# Mutating an antibody Fv against an isochorismatase

The target was isochorismatase from *Thiopseudomonas alkaliphila*.

Target sequence: MLMTAEQSLLLLIDMQDKLVAAVDQPQQLVANCQWLLKLSQLLKVPIAATEQYAKGIGPTVAALQPYLEQVTVVDKTVFSCLASADFSQHYPLAQYQQFVLCGIEAHACILQTALQLLAQNKQVFVVVDSISARQPQDTHYALQRMQQQGAVLVTKEMVGFEWLRDAKHPAFKTFSQEFLR

Starting antibody Fv, numbered sequentially along each chain: VH: DVQLQESGPSLVKPSQTLSLTCSVTGDSVEDHKWSWIRKFPGNRLEYMGYVGYGDYASYNPSLKSRISITRDTSKNQYYLDLNSVTTEDTATYYCANEKFDYWGQGTLVTVSA VL: DIVLTQSPATLSVTPGNSVSLSCRASQSIFTVLHWYQQKSHESPRLLIKYSTRLQSGIPSRFSGSGSGTDFTLSINSVETEDFGMYFCQQLFMKPYTFGGGTKLEIK

All structures and binding effects described here came from computer predictions, not from experiments.

## Mutant 1: light-chain Tyr50Leu and Lys94Leu

Together, light-chain Tyr50Leu and Lys94Leu made predicted binding much weaker than in the starting design, which remained the baseline, the best design so far. Tyr50 in CDR-L2 had rested against target Gln89 and His90. Lys94 in CDR-L3 had lain against target Gln70, with a hydrogen bond joining their backbones. The mutant could not be placed reliably on the target, and the loss could not be assigned to either leucine.

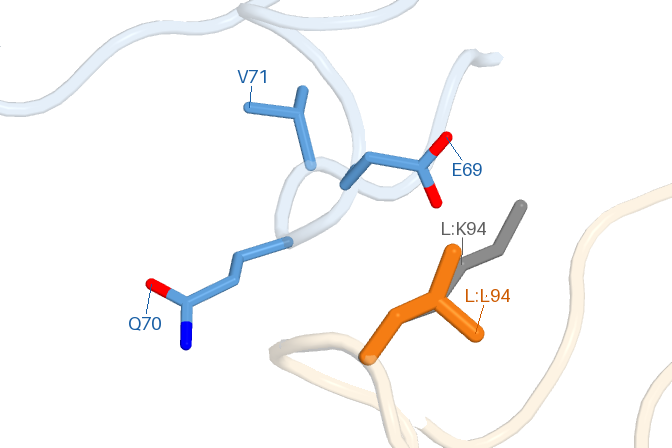
Light-chain Lys94Leu, overlaid on the earlier design's pose, with the old side chain in gray, the new one in orange and target Glu69, Gln70 and Val71 in blue. Throughout, dashed lines are the polar contacts of just the one model drawn; a bond that most other predictions lack is treated as absent in the text.

## Mutant 2: light-chain Phe92Gly

Predicted affinity fell with light-chain Phe92Gly, so it was dropped. The phenylalanine in CDR-L3 had leaned on target Tyr91, whereas glycine only grazed target Gln70. Neighboring light-chain Leu91 also lost its backbone hydrogen bond to target Thr72. Glycine has no side chain and allows more backbone movement, so it may have loosened the loop as well as removing the ring's contact.

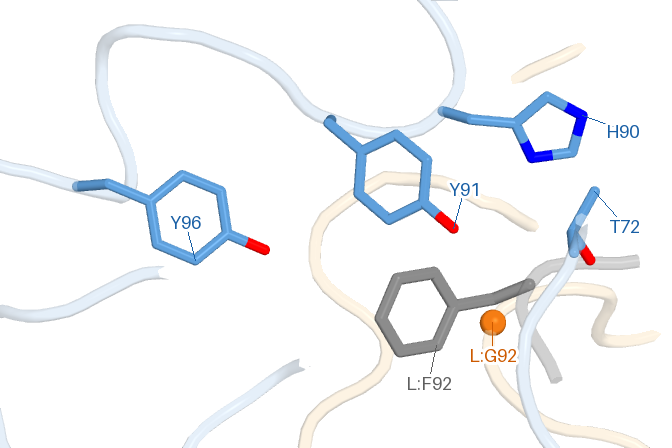
Light-chain Phe92Gly with target Thr72, His90, Tyr91 and Tyr96.

## Mutant 3: heavy-chain Gly54Asp

Heavy-chain Gly54Asp was predicted to be harmless but no real help, and the baseline stayed as it was. The glycine in CDR-H2 had made no consistent contact with the target, while aspartate reached target Pro59. A carboxylate has little to gain from a nonpolar proline ring, which may be why the added contact made so little difference.

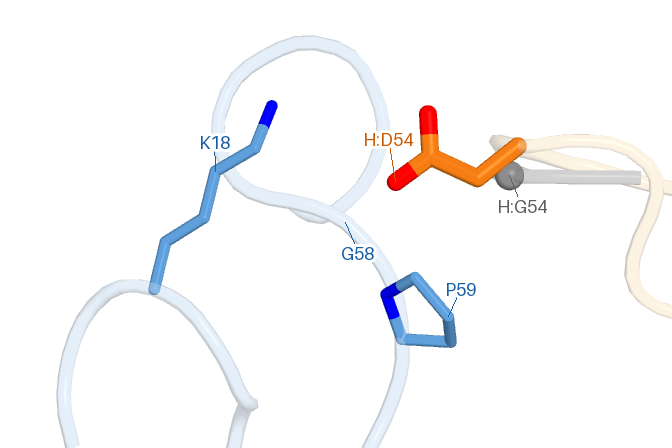
Heavy-chain Gly54Asp with target Lys18, Gly58 and Pro59.

## Mutant 4: heavy-chain Gly54Leu

At the same position, heavy-chain Gly54Leu weakened predicted binding, and glycine was retained. Leucine might have seemed a natural partner for target Pro59, but no dependable bound arrangement emerged. Since aspartate had been tolerated, the site evidently had room for a side chain. Leucine's greater bulk or hydrophobicity was a possible cause, though there were no contacts to confirm it.

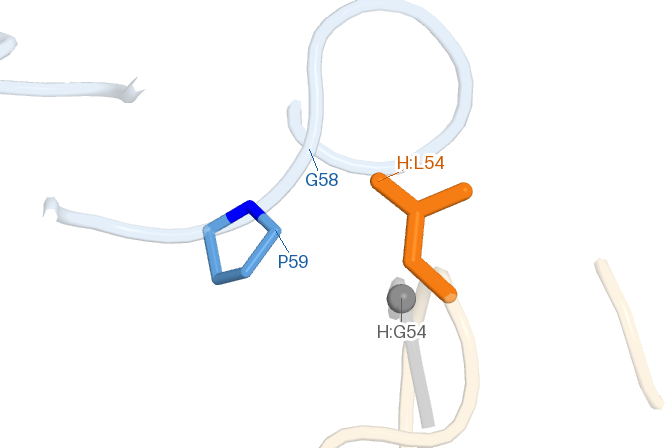
Heavy-chain Gly54Leu with target Gly58 and Pro59.

## Mutant 5: heavy-chain Tyr53Leu

Heavy-chain Tyr53Leu was predicted to be very harmful and was discarded. This CDR-H2 tyrosine had lain against Ala54 and Lys55 in a target helix, and with leucine the antibody's placement became uncertain. A flat ring can cover both an alanine methyl group and the hydrocarbon stem of a lysine, something the shorter, branched leucine probably could not reproduce.

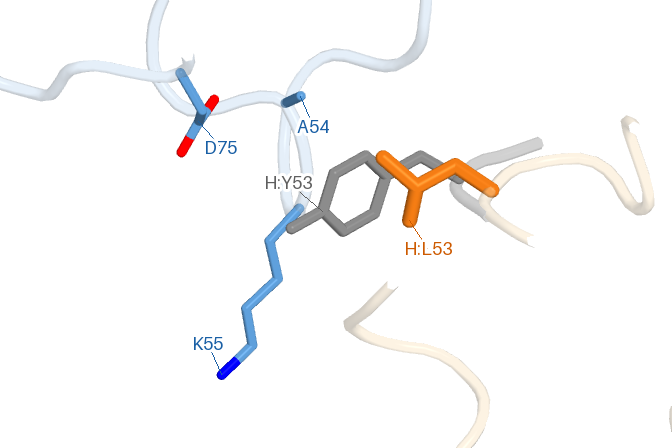
Heavy-chain Tyr53Leu with target Ala54, Lys55 and Asp75.

## Mutant 6: heavy-chain Tyr56Phe and light-chain Phe30His

Combining heavy-chain Tyr56Phe with light-chain Phe30His raised predicted affinity, and both entered the baseline. In CDR-H2, losing the tyrosine hydroxyl removed a hydrogen bond to target Gln65, but the ring stayed against that residue and also met target Pro59.

In CDR-L1, phenylalanine had touched target Pro92, Gln95 and Tyr96. Histidine stayed against the proline and glutamine and hydrogen-bonded to the tyrosine, which a phenyl ring, lacking nitrogen, could not do. The backbone of light-chain Leu91 also gained a hydrogen bond to target His90. Either mutation, or both, could have produced the gain.

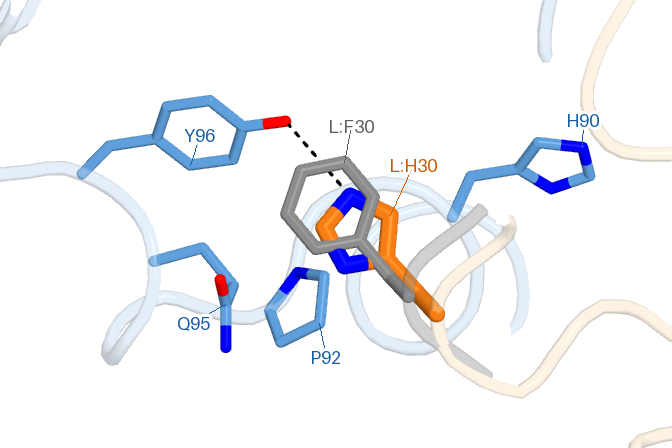
Light-chain Phe30His with target His90, Pro92, Gln95 and Tyr96.

## Mutant 7: light-chain Tyr96Ser

With light-chain Tyr96Ser, predicted binding was weaker than in the new baseline, so the tyrosine stayed. This CDR-L3 residue had only brushed target Thr72, although it had hydrogen-bonded to it in the starting design. Serine made no lasting contact. So faint a touch hardly explained the loss, and the ring may also have supported the surrounding loops.

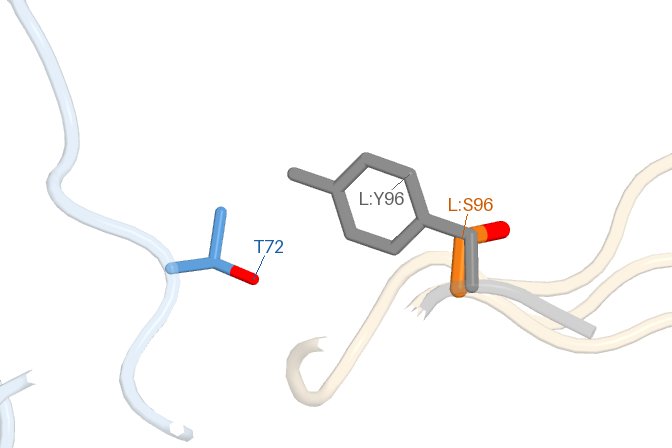
Light-chain Tyr96Ser with target Thr72.

## Mutant 8: light-chain His30Leu and Tyr96Thr

Light-chain His30Leu and Tyr96Thr together sent predicted affinity sharply down, and neither was kept. His30 had touched target Pro92 and Gln95 and hydrogen-bonded to target Tyr96, while light-chain Tyr96 had just reached target Thr72. The mutant gave no trustworthy complex. Leucine's side chain cannot form hydrogen bonds and threonine is far shorter than tyrosine, so both may have contributed.

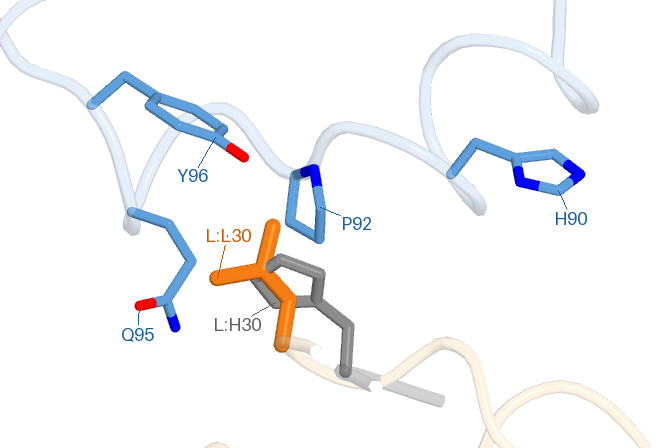
Light-chain His30Leu with target His90, Pro92, Gln95 and Tyr96.

## Mutant 9: light-chain His30Gln

Light-chain His30Gln was predicted to be harmful and was set aside. Glutamine preserved the hydrogen bond to target Tyr96 and lay against both that residue and target Gln95, but lost contact with target Pro92. Elsewhere, heavy-chain Lys99 gained a salt bridge to target Asp86, and light-chain Tyr50 a hydrogen bond to target His90. These additions did not compensate, which suggested that the fit of histidine's ring against the proline mattered.

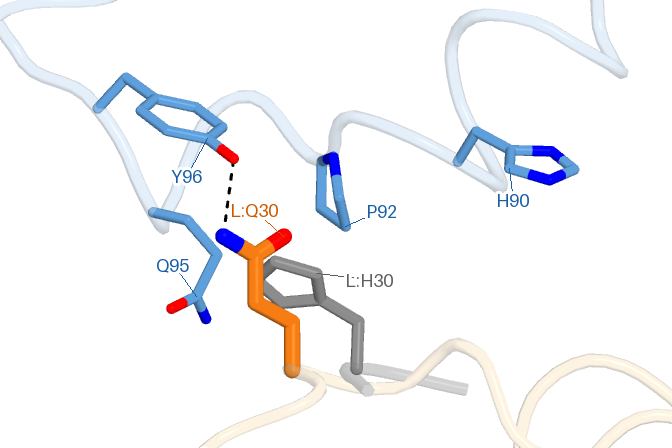
Light-chain His30Gln with target His90, Pro92, Gln95 and Tyr96.

## Mutant 10: light-chain Arg53Pro

Light-chain Arg53Pro strengthened predicted binding and was carried forward. The arginine in CDR-L2 had only skimmed target Gln89, and proline had no regular contact with the target, so the contacts did not explain the gain. Proline restricts the backbone and may have steadied the loop, or it may have helped to shed a long, charged side chain that was doing little.

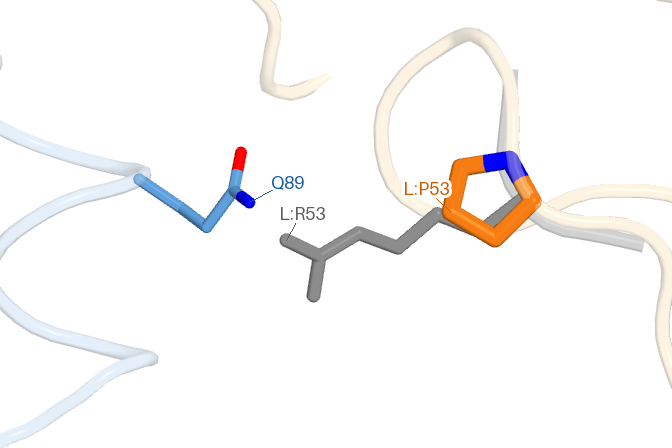
Light-chain Arg53Pro with target Gln89.

## Mutant 11: light-chain Thr31Ile

After light-chain Thr31Ile, predicted affinity fell, leaving the baseline unchanged. The threonine in CDR-L1 had hydrogen-bonded to target Gln89. Isoleucine, similarly branched but without a hydroxyl, instead pressed against target Gln89 and Pro92. The added nonpolar contact was apparently a poor trade for a hydrogen bond to a polar partner.

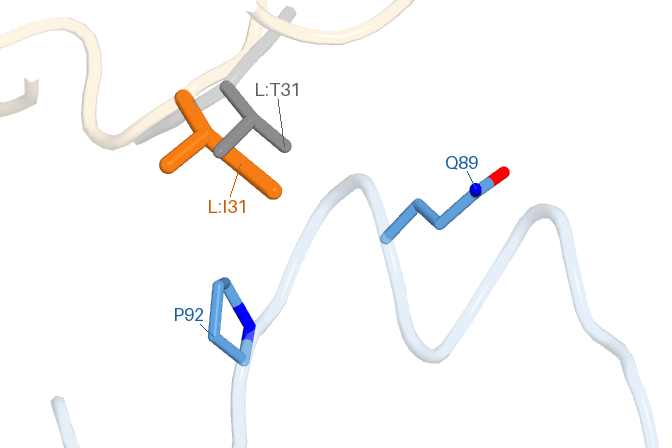
Light-chain Thr31Ile with target Gln89 and Pro92.

## Mutant 12: light-chain Tyr96Ser

Light-chain Tyr96Ser, now made in the baseline carrying light-chain Pro53, was again predicted to be harmful and was not adopted. This time the tyrosine had been hydrogen-bonded to target Thr72, while serine once more found no stable partner. Both side chains carry a hydroxyl, but serine presumably held it too close to the backbone to span the gap.

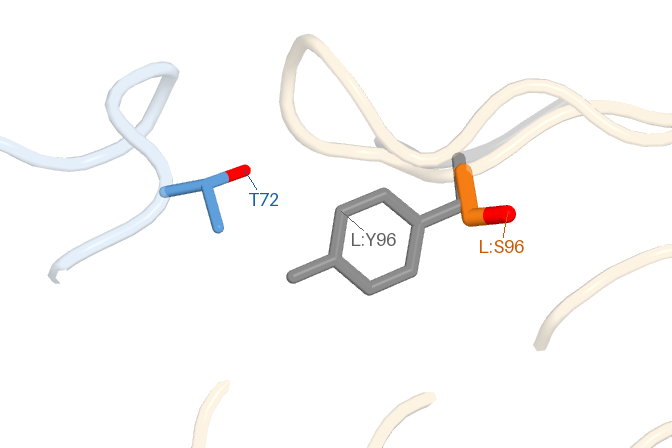
Light-chain Tyr96Ser with target Thr72.

## Mutant 13: light-chain Tyr50Ser

Light-chain Tyr50Ser was predicted to be helpful and joined the baseline. The tyrosine in CDR-L2 had simply rested against target Gln89, whereas serine hydrogen-bonded to it. Here the partner seemed close enough for a short side chain to place its hydroxyl well. The ring was therefore dispensable, at least in this background. The leucine in mutant 1 could not have offered such a bond, though its own effect was never isolated.

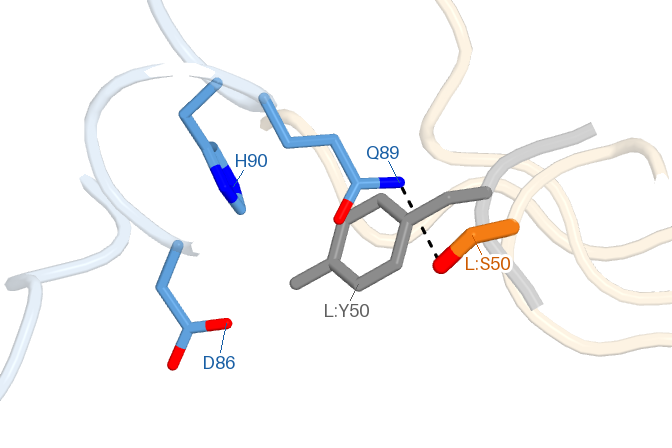
Light-chain Tyr50Ser with target Asp86, Gln89 and His90.

## Mutant 14: heavy-chain Phe56Tyr and light-chain His30Gly

Pairing heavy-chain Phe56Tyr with light-chain His30Gly left predicted binding far weaker, and both were dropped. The restored tyrosine still met target Gln65 but no longer target Pro59. Histidine had been hydrogen-bonded to the backbone of target His90 and nestled against target Pro92, Gln95 and Tyr96, and glycine kept none of this. The larger loss of contact was on the light chain, but the two effects could not be separated.

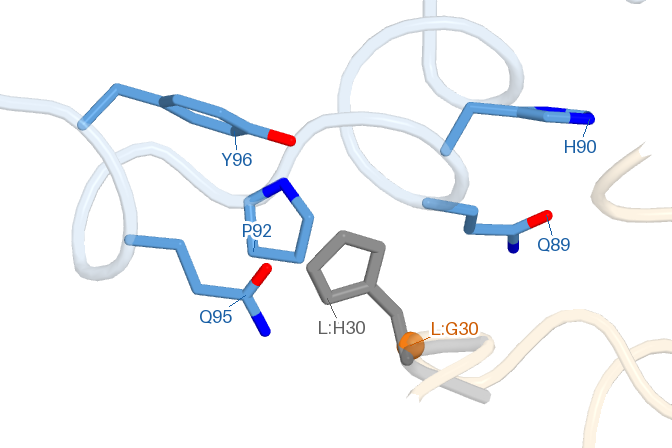
Light-chain His30Gly with target His90, Pro92, Gln95 and Tyr96.

## Mutant 15: heavy-chain Tyr53Arg

Heavy-chain Tyr53Arg caused a steep fall in predicted affinity, so tyrosine remained. Arginine gave up the contacts with target Ala54 and Lys55, touching target Gly58 instead and bringing its positive charge near that of target Lys18. Repulsion probably played a part. However, uncharged leucine had also fared very badly here, pointing to loss of the ring as a shared cause.

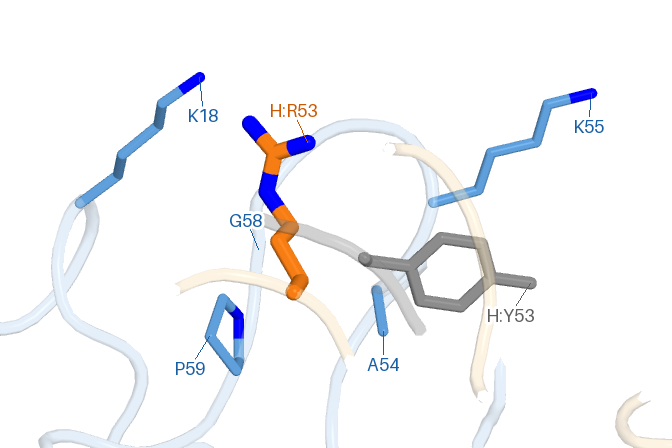
Heavy-chain Tyr53Arg with target Lys18, Ala54, Lys55 and Gly58.

## Mutant 16: light-chain His30Asn

With light-chain His30Asn, predicted binding was weaker, and the baseline kept histidine. Asparagine preserved the hydrogen bond to the backbone of target His90 and the contact with target Pro92. It hydrogen-bonded to target Gln95 instead of lying against it, and no longer reached target Tyr96. Like glutamine, it seemed to mimic histidine's polar chemistry while covering only part of the same surface.

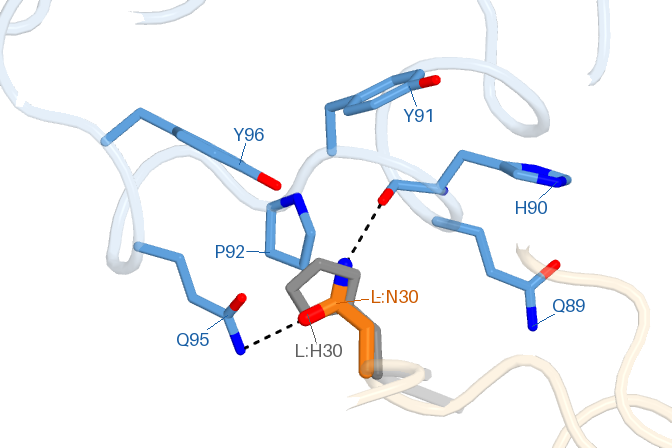
Light-chain His30Asn with target His90, Pro92, Gln95 and Tyr96.

## The final design

The best design overall was mutant 13, which carried heavy-chain Tyr56Phe and light-chain Phe30His, Tyr50Ser and Arg53Pro. Its predicted binding was much stronger than that of the starting design, and its interface was modeled with confidence.

Final sequence: VH: DVQLQESGPSLVKPSQTLSLTCSVTGDSVEDHKWSWIRKFPGNRLEYMGYVGYGDFASYNPSLKSRISITRDTSKNQYYLDLNSVTTEDTATYYCANEKFDYWGQGTLVTVSA VL: DIVLTQSPATLSVTPGNSVSLSCRASQSIHTVLHWYQQKSHESPRLLIKSSTPLQSGIPSRFSGSGSGTDFTLSINSVETEDFGMYFCQQLFMKPYTFGGGTKLEIK

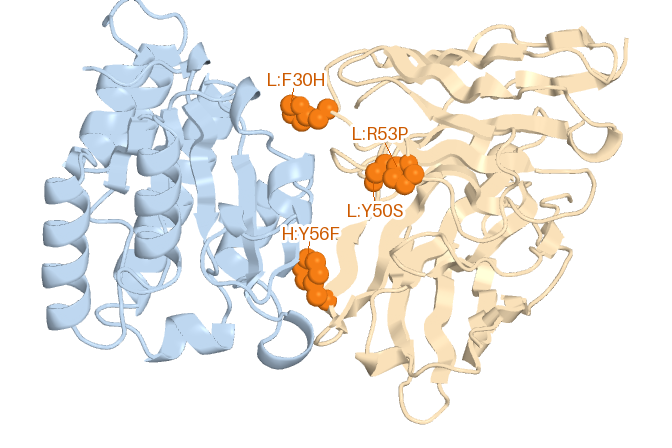
The whole final complex, with the target in pale blue, the antibody in pale orange and the side chains that differ from the start as orange spheres.

## What this target wants from a binder

On the heavy chain, the predictions favored an aromatic Tyr53 against target Ala54 and Lys55. Heavy-chain Phe56 appeared to suit target Pro59 and Gln65, although it was never tested alone. Salt bridges from heavy-chain Asp31 to target Lys55 and from heavy-chain Lys64 to target Glu69 featured in the final model, but no mutation probed them.

On the light chain, they favored a polar ring, histidine, at position 30, which hydrogen-bonded while covering target Pro92, Gln95 and Tyr96. Target Gln89 was best served by the small hydroxyl side chains of light-chain Thr31 and Ser50, with proline preferred to arginine at light-chain position 53. CDR-L3 held target Gln70 and Thr72 through backbone hydrogen bonds and did best with the large rings of light-chain Phe92 and Tyr96 intact.

The predictions argued against trimming those rings, replacing light-chain His30 with an amide side chain, or making light-chain Thr31 nonpolar. They also disfavored leucine at heavy-chain position 53 or 54, and arginine at heavy-chain position 53, near target Lys18.